# Recognition of a bacterial SIS domain-containing protein by a helical minibinder

The target is a SIS domain-containing protein from Bacteria.

Target sequence: MDYKKDIAKYFERVKATIDKVSIDDLNNLLNLLNQARDNGKFVFICGNGGSASTASHYCCDFNKGISSEQESKFRFVCLSDNMPSMMAYANDFCWEEIFVGPLRNLFNPGDYVIGISGSGNSSNVIKALQYANENGGVSIGITGYDGGMIKQISQHNVHVPVMDMQISEDLHLMLDHCMMSILCKYGEQR

Starting binder, the first parent sequence: GMTNEELTDLAMRDPPSEEIREAYKRSLETGFSDRAFDRLMRAIERRAEERGKVSPEEAKRAASKALTIAVTNPEEGARQFSEVLRELLQ

Co-folded model of the target and the binder:
Amino acid sequence: MDYKKDIAKYFERVKATIDKVSIDDLNNLLNLLNQARDNGKFVFICGNGGSASTASHYCCDFNKGISSEQESKFRFVCLSDNMPSMMAYANDFCWEEIFVGPLRNLFNPGDYVIGISGSGNSSNVIKALQYANENGGVSIGITGYDGGMIKQISQHNVHVPVMDMQISEDLHLMLDHCMMSILCKYGEQR
Amino acid sequence: GMTNEELTDLAMRDPPSEEIREAYKRSLETGFSDRAFDRLMRAIERRAEERGKVSPEEAKRAASKALTIAVTNPEEGARQFSEVLRELLQ
């Protein structure tokens, strides 16, 4: 079967989508994360499925990739990394509690929560972001499609405006690598 | 309030396909998971291509808006989704 036209179309859509991501919003996120680091705040991050992998990847890149060569360290915590905790909350309470549950134990006022969702409507991610809003934190949405409820409730948002789940997820990871590349360049100033 | 089956029935009074009905119900059952959402958007896209009345992008955008409403107001979301099916995908 010849997939070459489908492959080219996918890449054309990715290129077009990259051009639509707000440089100003990504710059704001970079500065917010620098503030979190400078003030010793935790950055909790969560997502489901592929977005769980992306959330965990952010933690690797910020905590080790950027921070290992710098005096000031990022404090990312991926809520999607603790499988026994998520399973316990899902089994004993409900699926909606798997991120906000442990957040209640760990979160302090001034801490940050990043929620990653292509649709912007994953209820367990929404609950974690709402918790940050209600408890003196900083909420950040990373979204696709039209942004969903997450874009509406988050204090800050980096939006990937594309009606496709895979392209949304591709760019969500691309944002991580973009930020890491930049922050590693300026690391000696931190 | 309404059960997930009752909300699905409200959204799907005259469903254009069983695929769309199943995907909508799954979104309710999973707390609007991205996977269930992706399945629903693929089903919407296939139906839009079959009918040719609106572009797949327009259909997906309208359906996505209805799903966002459903997050906080399931009955209104279902009514909005029913209008998407009737106006764009019938």
């Amino acid at each position: 079967m010849d997939y070459k036209k489908d492959i080219a179309k996918y890449f054309e859509r990715v290129k077009a989508t990259i051009d639509k991501v707000s440089i100003d919003d990504l710059n704001n996120l970079l500065n917010l994360l620098n503030q979190a680091r400078d003030n010793g705040k935790f950055v909790f991050i969560c997502g489901n499925g592929g977005s769980a992998s992306t959330a965990s990847h952010y933690c690797c890149d910020f905590n080790k990739g950027i921070s290992s060569e710098q005096e000031s360290k990022f404090r990312f915590v991926c809520l999607s990394d603790n499988m026994p905790s998520m399973m316990a909350y899902a089994n004993d309470f409900c699926w909606e509690e798997i991120f906000v549950g442990p957040l209640r134990n760990l979160f302090n006022p001034g801490d940050y929560v990043i929620g990653i969702s292509g649709s912007g409507n994953s209820s367990n991610v929404i609950k974690a972001l709402q918790y940050a809003n209600e408890n003196g934190g900083v909420s950040i949405g990373i979204t696709g499609y039209d942004g969903g409820m997450i874009k509406q409730i988050s204090q800050h948002n980096v939006h990937v405006p594309v009606m496709d789940m895979q392209i949304s997820e591709d760019l969500h990871l691309m944002l991580d690598h973009c930020m890491m590349s930049i922050l590693c360049k300026y690391g000696e100033q931190r | 309030g309404m059960t997930n089956e009752e909300l699905t029935d409200l959204a799907m009074r005259d469903p254009p396909s069983e695929e769309i009905r199943e995907a909508y119900k799954r979104s309710l059952e999973t707390g609007f998971s991205d996977r269930a959402f992706d399945r629903l958007m693929r089903a919407i896209e296939r139906r839009a291509e079959e009918r040719g009345k609106v572009s797949p992008e327009e259909a997906k955008r309208a359906a996505s808006k209805a799903l966002t409403i459903a997050v906080t107001n399931p009955e209104e979301g279902a009514r909005q989704f029913s209008e998407v099916l009737r106006e764009l995908l019938q």

Every structure and every outcome described here was computed, not measured, so experiments might show something different.

## G31D + F37D + K65Q

Introduced into the binder, G31D + F37D + K65Q gave a predicted affinity that was compromised, so the starting design remained the parent sequence. G31 lies in the loop between helices 2 and 3, where its backbone hydrogen-bonded with target S123. D31 instead sat near target E96, and two negative charges repel, a likely contributor to the loss. On helix 3, F37 had packed against target S119 and Y145; D37 kept only S119. The hydrogen bond from D38 to target Q166 also disappeared. Position 65, on helix 4, made only slight contact with target D146 before and after.

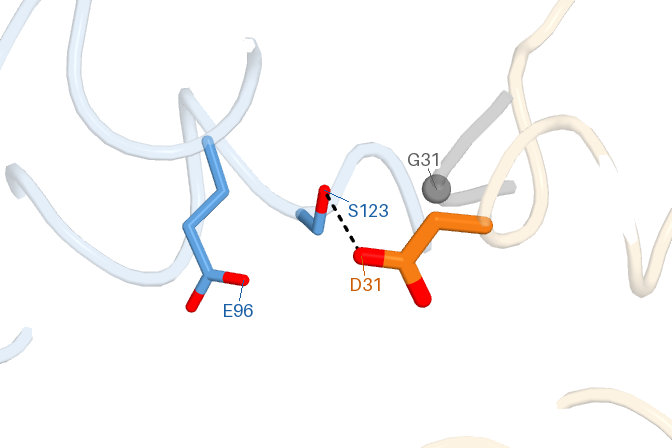
Close-up of G31D near target E96 and S123, with the old side chain in gray, the new one in orange and the target's residues in blue. Only one of the repeated predictions is pictured each time, with dashes for its possible hydrogen bonds; the text follows the consensus of the predictions, so the two can differ.

## M41R + E57N + V71L

With M41R + E57N + V71L, the binder was predicted to bind the target far more loosely, and the parent sequence was unchanged. M41, on helix 3, had packed against target Y145. On helix 4, E57 had formed a salt bridge with target R13 and rested on target M163, while V71 had packed against target N121 and M149. The model did not place the new side chains reliably, so their contacts cannot be described. One possible reason for the result is that neutral N57 could not replace the charge pairing with R13, but the three mutations were not separated.

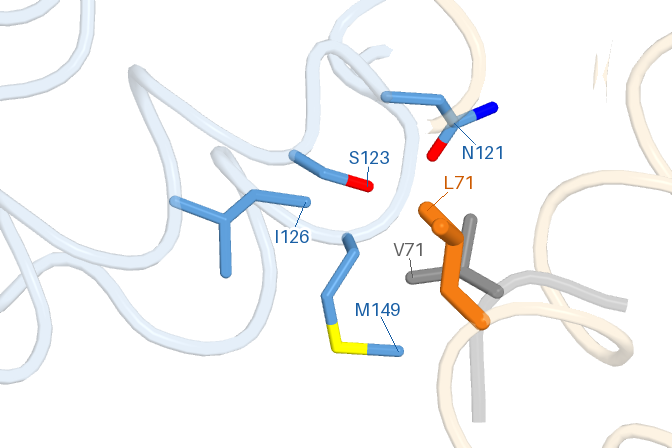
Close-up of V71L, with target N121, S123, I126 and M149.

## F32P + F37L + K65A

Predicted binding after F32P + F37L + K65A deteriorated greatly, and the starting design was kept as the parent sequence. The direct replacements looked mild: P32, in the loop, still packed against target N121, and L37 kept target S119 and Y145 while adding M165. A65 still made slight contact with target D146, and T68 gained a hydrogen bond to that residue. The losses lay nearby. G31 no longer made its backbone hydrogen bonds to target S123, and D34 lost one to target S117 while coming close to target E169. The missing hydrogen bonds and the new meeting of like charges may together explain the drop.

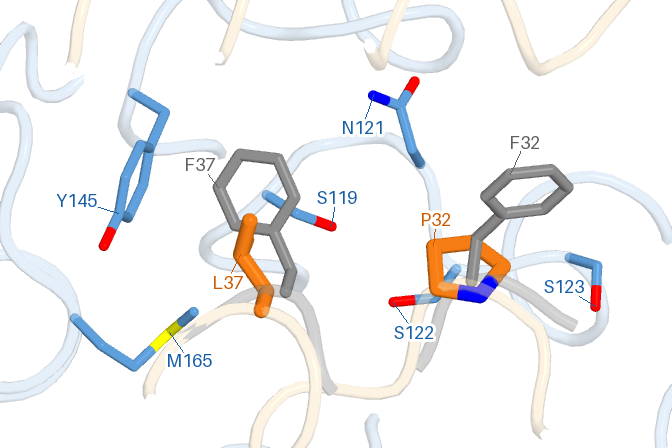
Close-up of F32P and F37L, with target S119, N121, S122, S123, Y145 and M165.

## A66V + T68S + G77A

The binder carrying A66V + T68S + G77A was a large predicted regression from the parent sequence, which stayed in place. T68, on helix 4, had hydrogen-bonded to target N121 and packed against target G148 and M149. S68 kept the G148 contact and gained a hydrogen bond to target Q152, but lost N121 and M149. Serine is smaller than threonine, which may account for the weaker packing. Neighboring V71 moved from target N121 and M149 to S123 and I126, and D34 again came near target E169. Positions 66, on helix 4, and 77, on helix 5, had no lasting target contact in either version.

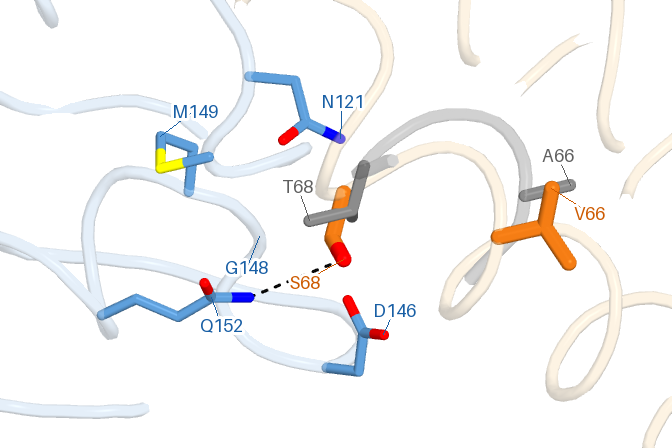
Close-up of A66V and T68S, with target N121, D146, G148, M149 and Q152.

## T30M + G31Y + S64Y

Swapped into the parent sequence, T30M + G31Y + S64Y severely impaired predicted binding, and the mutations were not carried forward. T30, at the end of helix 2, had made only slight contact with target W95. Next to it, G31 had supplied the backbone hydrogen bonds to target S123, and S64, on helix 4, had hydrogen-bonded to target D146. All three replacements were larger, so crowding is a plausible cause. The new side chains could not be positioned with confidence, however, and the model does not show which of them did the harm.

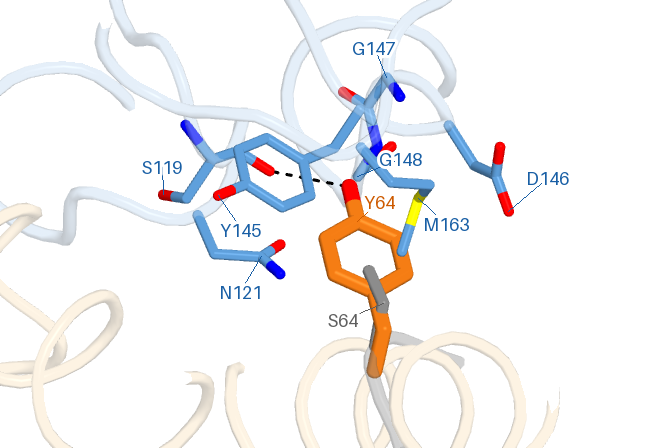
Close-up of S64Y, with target S119, N121, Y145, D146, G147, G148 and M163.

## M12F + S27Y + S64L

Introduced into the binder, M12F + S27Y + S64L gave a predicted affinity that was improved, and this version became the parent sequence. On helix 2, S27 had made no lasting contact, whereas Y27 hydrogen-bonded to target N121. On helix 4, L64 gave up serine's hydrogen bond to target D146 but packed against target Y145, D146 and M163. Leucine's larger nonpolar surface probably suited this patch. There were costs: M41 lost target Y145, and K60 lost its hydrogen bond to the backbone of target M163, though it also moved away from the like charge of target R13. Position 12, in a loop, touched nothing steadily before or after.

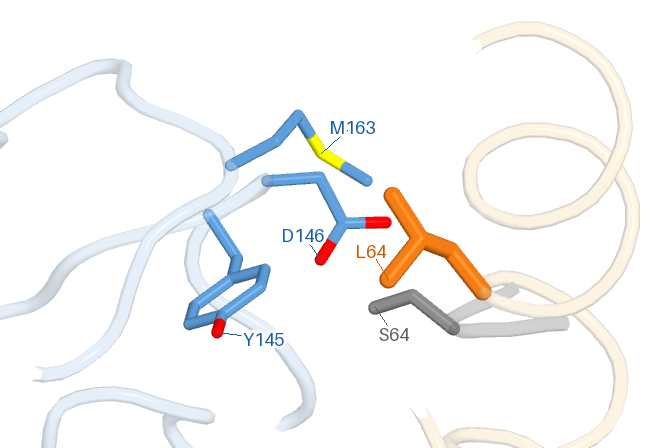
Close-up of S64L, with target Y145, D146 and M163.

## P15D + K60Q + A66P

With P15D + K60Q + A66P, the binder was predicted to bind the target more tightly than its parent, and it became the new parent sequence. The contacts explain little of this. Position 15, in a loop, and position 66, on helix 4, had no steady target contact in either version, and position 60 only grazed target M163 before and after. Elsewhere on helix 4, R61 began to pack against target M163, while T72 lost its packing against target M149. The gain cannot be assigned to any one mutation.

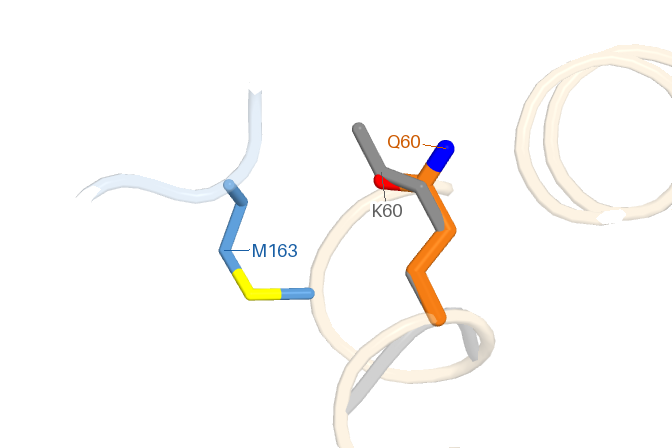
Close-up of K60Q beside target M163.

## Y27L + T30F + L64G

Predicted binding after Y27L + T30F + L64G deteriorated sharply, so the parent sequence kept Y27, T30 and L64. On helix 2, L27 lacked the hydrogen bond that Y27 had made to target N121, and F30 lost even threonine's slight touch on target W95. On helix 4, G64 retained only a faint contact with target D146, where L64 had packed against target Y145, D146 and M163. Glycine has no side chain to fill that space, and leucine cannot hydrogen-bond through its side chain as tyrosine can; both losses probably counted.

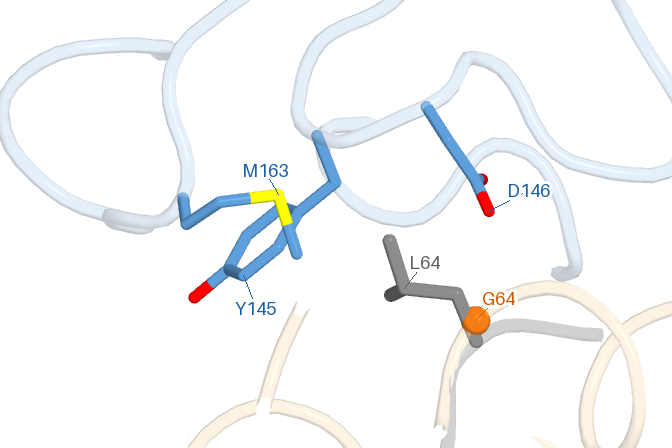
Close-up of L64G, with target Y145, D146 and M163.

## D34N + R42M + R61Q

The binder carrying D34N + R42M + R61Q was a large predicted regression from the parent sequence, which was retained. D34, at the start of helix 3, had hydrogen-bonded to target S117, S119 and S122 and to the backbone of target G118 and S119. Uncharged N34 kept much of this network but lost the bond to G118 and the packing against S117. M42 lost arginine's hydrogen bond to target Q166, as methionine's nonpolar side chain would suggest, and D38 lost its own bond to the same residue. On helix 4, Q61 barely reached target M163 and E57 no longer packed there, although T72 regained target M149.

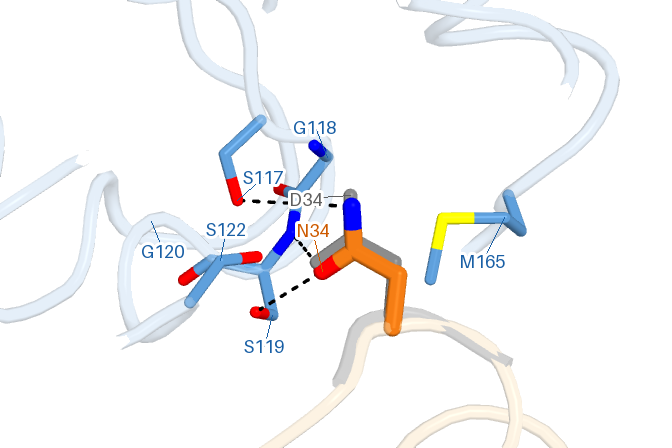
Close-up of D34N, with target S117, G118, S119, G120, S122 and M165.

## E57F + R61N + L64E

Swapped into the parent sequence, E57F + R61N + L64E greatly impaired predicted binding, and the parent stayed as it was. All three positions lie on helix 4, and all kept their packing: F57 and N61 against target M163, and E64 against target Y145, D146 and M163. E64 even added a hydrogen bond to the backbone of target D146, and T72 regained packing against target M149. But E64 also put a negative charge beside that of D146, and this repulsion is the clearest candidate for the loss.

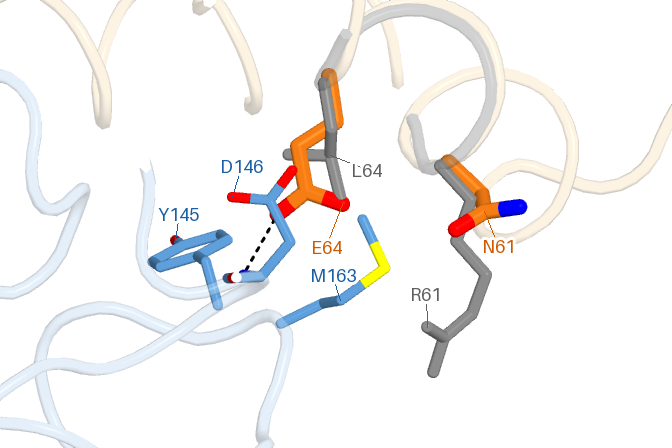
Close-up of R61N and L64E, with target Y145, D146 and M163.

## L7I + I44L + P56A

Introduced into the binder, L7I + I44L + P56A gave a predicted affinity that was conserved, and the parent sequence was left unchanged. The three positions lie on helices 1, 3 and 4 respectively, and none had a steady target contact before or after. Isoleucine and leucine are also alike in size and polarity, so the small effect of the first two exchanges is unsurprising.

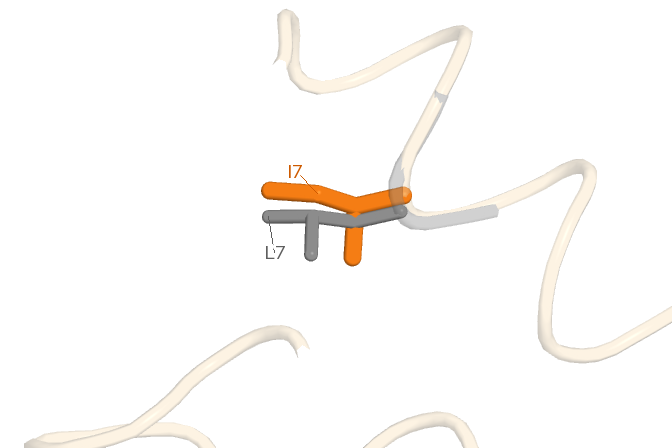
Close-up of L7I, which has no target residue close enough to be drawn.

## Y27V + G31R + F37L

With Y27V + G31R + F37L, the binder was predicted to bind the target far more loosely, and the mutations were dropped. In the parent, Y27 hydrogen-bonded to target N121, the backbone of G31 hydrogen-bonded with target S123, and F37 packed against target S119 and Y145. The replacements had no reliable modelled position, so their new contacts are unknown. Valine cannot make a side-chain hydrogen bond as tyrosine can, which may have contributed, but the round does not separate that from the other two changes.

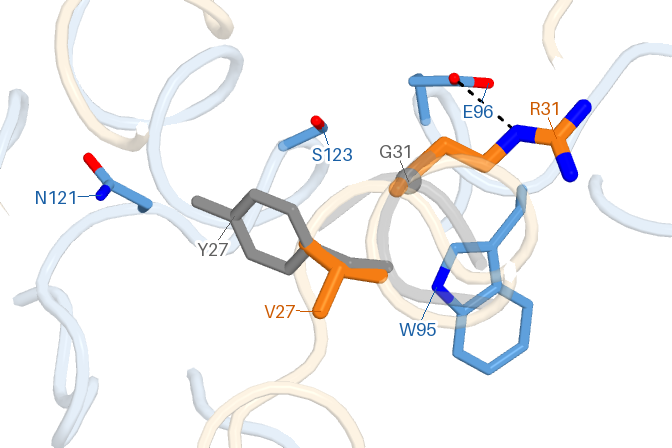
Close-up of Y27V and G31R, with target W95, E96, N121 and S123.

## S33D + D38F + L64F

Predicted binding after S33D + D38F + L64F deteriorated, and the parent sequence held. D33, in the loop, touched target S122 only lightly, as serine had, and added a slight contact with target N48. On helix 3, F38 still packed against target M165 but lost the hydrogen bond to target Q166, which phenylalanine's nonpolar side chain cannot make. R42 lost its bond to Q166 too, a likely part of the decline. F64 kept leucine's contacts with target Y145, D146 and M163, and D34 gained packing against target G118.

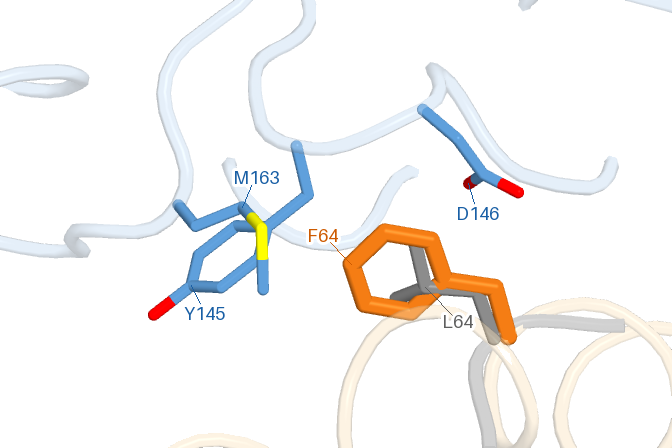
Close-up of L64F, with target Y145, D146 and M163.

## D38R + R42T + L64M

The binder carrying D38R + R42T + L64M was a predicted regression from the parent sequence, which again stayed in place. R38 kept the packing against target M165 and the hydrogen bond to target Q166, and packed against Q166 as well. T42, however, made no steady contact, whereas R42 had hydrogen-bonded to Q166; threonine is probably too short to do the same. M64 matched leucine's contacts with target Y145, D146 and M163, and T72 regained target M149. The share of each mutation remains open.

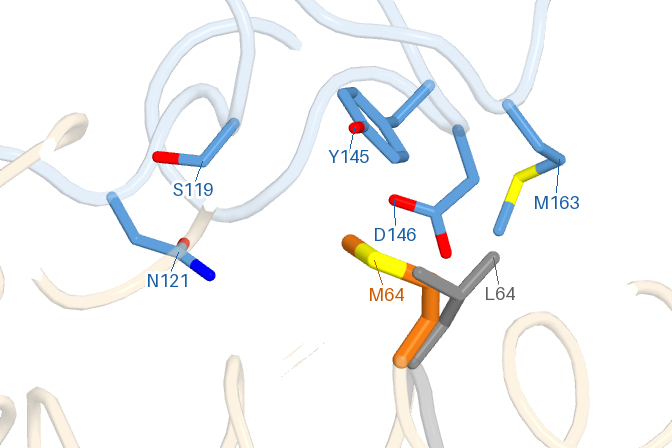
Close-up of L64M, with target S119, N121, Y145, D146 and M163.

## D34N + R42Y + L67V

Swapped into the parent sequence, D34N + R42Y + L67V strongly impaired predicted binding, and none of the three was kept. N34 again lost the hydrogen bond to the backbone of target G118 and the packing against target S117. Y42 made no steady contact, and the hydrogen bonds from both R42 and D38 to target Q166 were gone. E57 also lost target M163, and L64 lost target Y145. Position 67, on helix 4, only grazed target N121 in either version. Removing the negative charge of D34 may have weakened its network, but R42 changed at the same time.

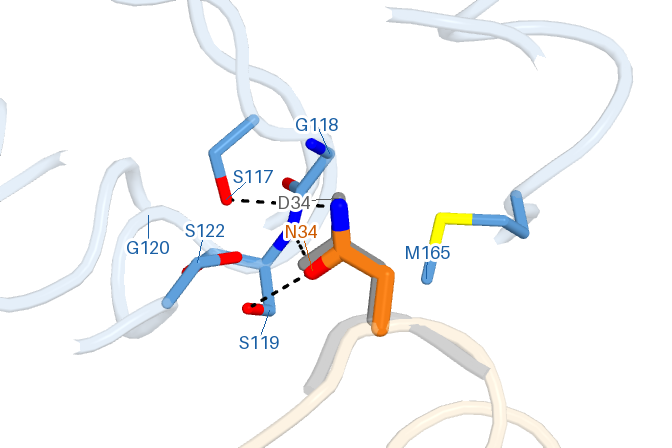
Close-up of D34N, with target S117, G118, S119, G120, S122 and M165.

## P16V + I20L + R35K

Introduced into the binder, P16V + I20L + R35K gave a predicted affinity that was improved, and this version became the parent sequence. Position 16 lies in a loop, 20 on helix 2 and 35 on helix 3. None had a steady target contact before or after, so the contacts do not explain the gain. The changes on the two helices were conservative: I20L kept a nonpolar side chain, and R35K kept a positive charge.

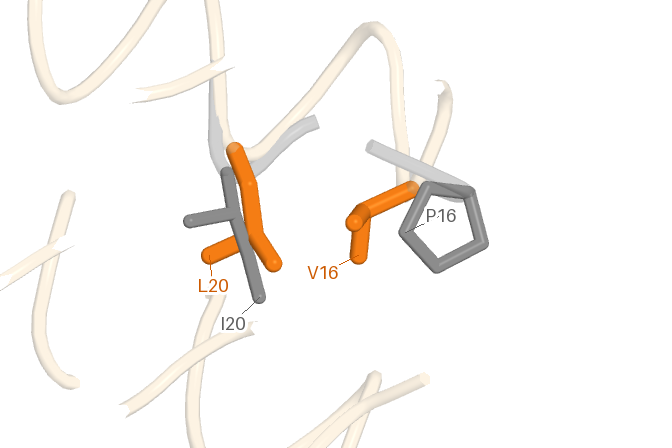
Close-up of P16V and I20L, which have no target residue close enough to be drawn.

## D38N + E57H + L64M

With D38N + E57H + L64M, the binder was predicted to bind the target more loosely, and the parent sequence was not replaced. N38 still packed against target M165 but lost the hydrogen bond to target Q166; the loss of aspartate's charge may have mattered. H57 kept target M163, and M64 kept target Y145, D146 and M163. F37 gained packing against target M165, while F32 lost a backbone-to-backbone hydrogen bond with target S122.

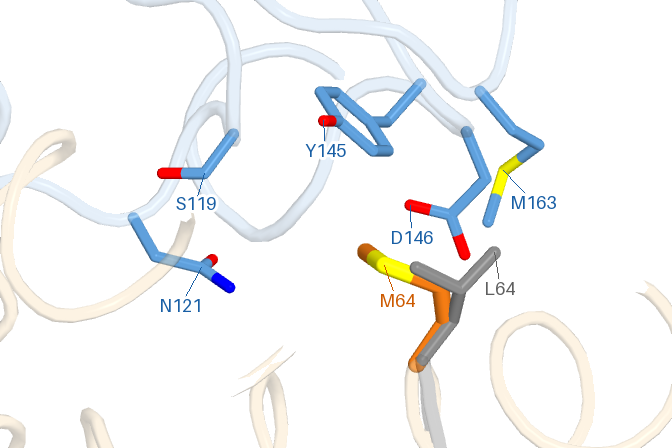
Close-up of L64M, with target S119, N121, Y145, D146 and M163.

## The best design

The best design overall was the version made by P16V + I20L + R35K, which also carried M12F, S27Y, S64L, P15D, K60Q and A66P from earlier rounds. Its affinity was predicted to be far better than that of the starting binder.

Final binder sequence: GMTNEELTDLAFRDDVSEELREAYKRYLETGFSDKAFDRLMRAIERRAEERGKVSPEEAQRAALKPLTIAVTNPEEGARQFSEVLRELLQ

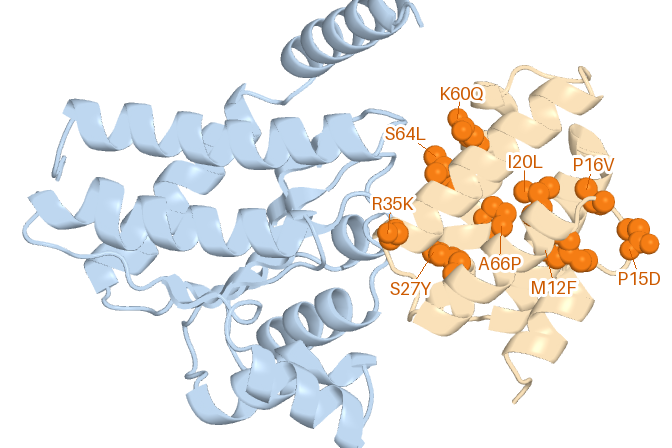
The whole final complex, with the target in pale blue, the binder in pale orange and the side chains that differ from the start as orange spheres.

## What this target wants from a binder

The predictions favor a polar anchor where helix 3 begins. D34 hydrogen-bonds to target S117, S119 and S122 and to the backbone of G118 and S119, and both rounds with asparagine there fared far worse, though R42 changed each time. G31 is best left as glycine: aspartate, tyrosine and arginine all appeared in losing combinations.

Further along helix 3, the predictions favor an aromatic side chain at F37, and D38 and R42 as a polar pair reaching target Q166. No substitute at these positions appeared in a winning round, but none was tested alone.

On helix 4, position 64 faces target Y145, D146 and M163, and a medium-sized nonpolar side chain looks best. Leucine arrived with a gain, while glycine, glutamate, phenylalanine and methionine came with losses; a negative charge beside D146 is a particular risk. T68 and V71 are best kept for their contacts around target N121 and M149, and E57 and R61 for their packing against M163, though the evidence for each is shared with other mutations. On helix 2, tyrosine at position 27 is favored for its hydrogen bond to N121; leucine and valine there came with large losses.

Positions away from the target still deserve attention. Two of the improvements came with little or no change in direct contact at the mutated positions, so a contact map alone would have missed them.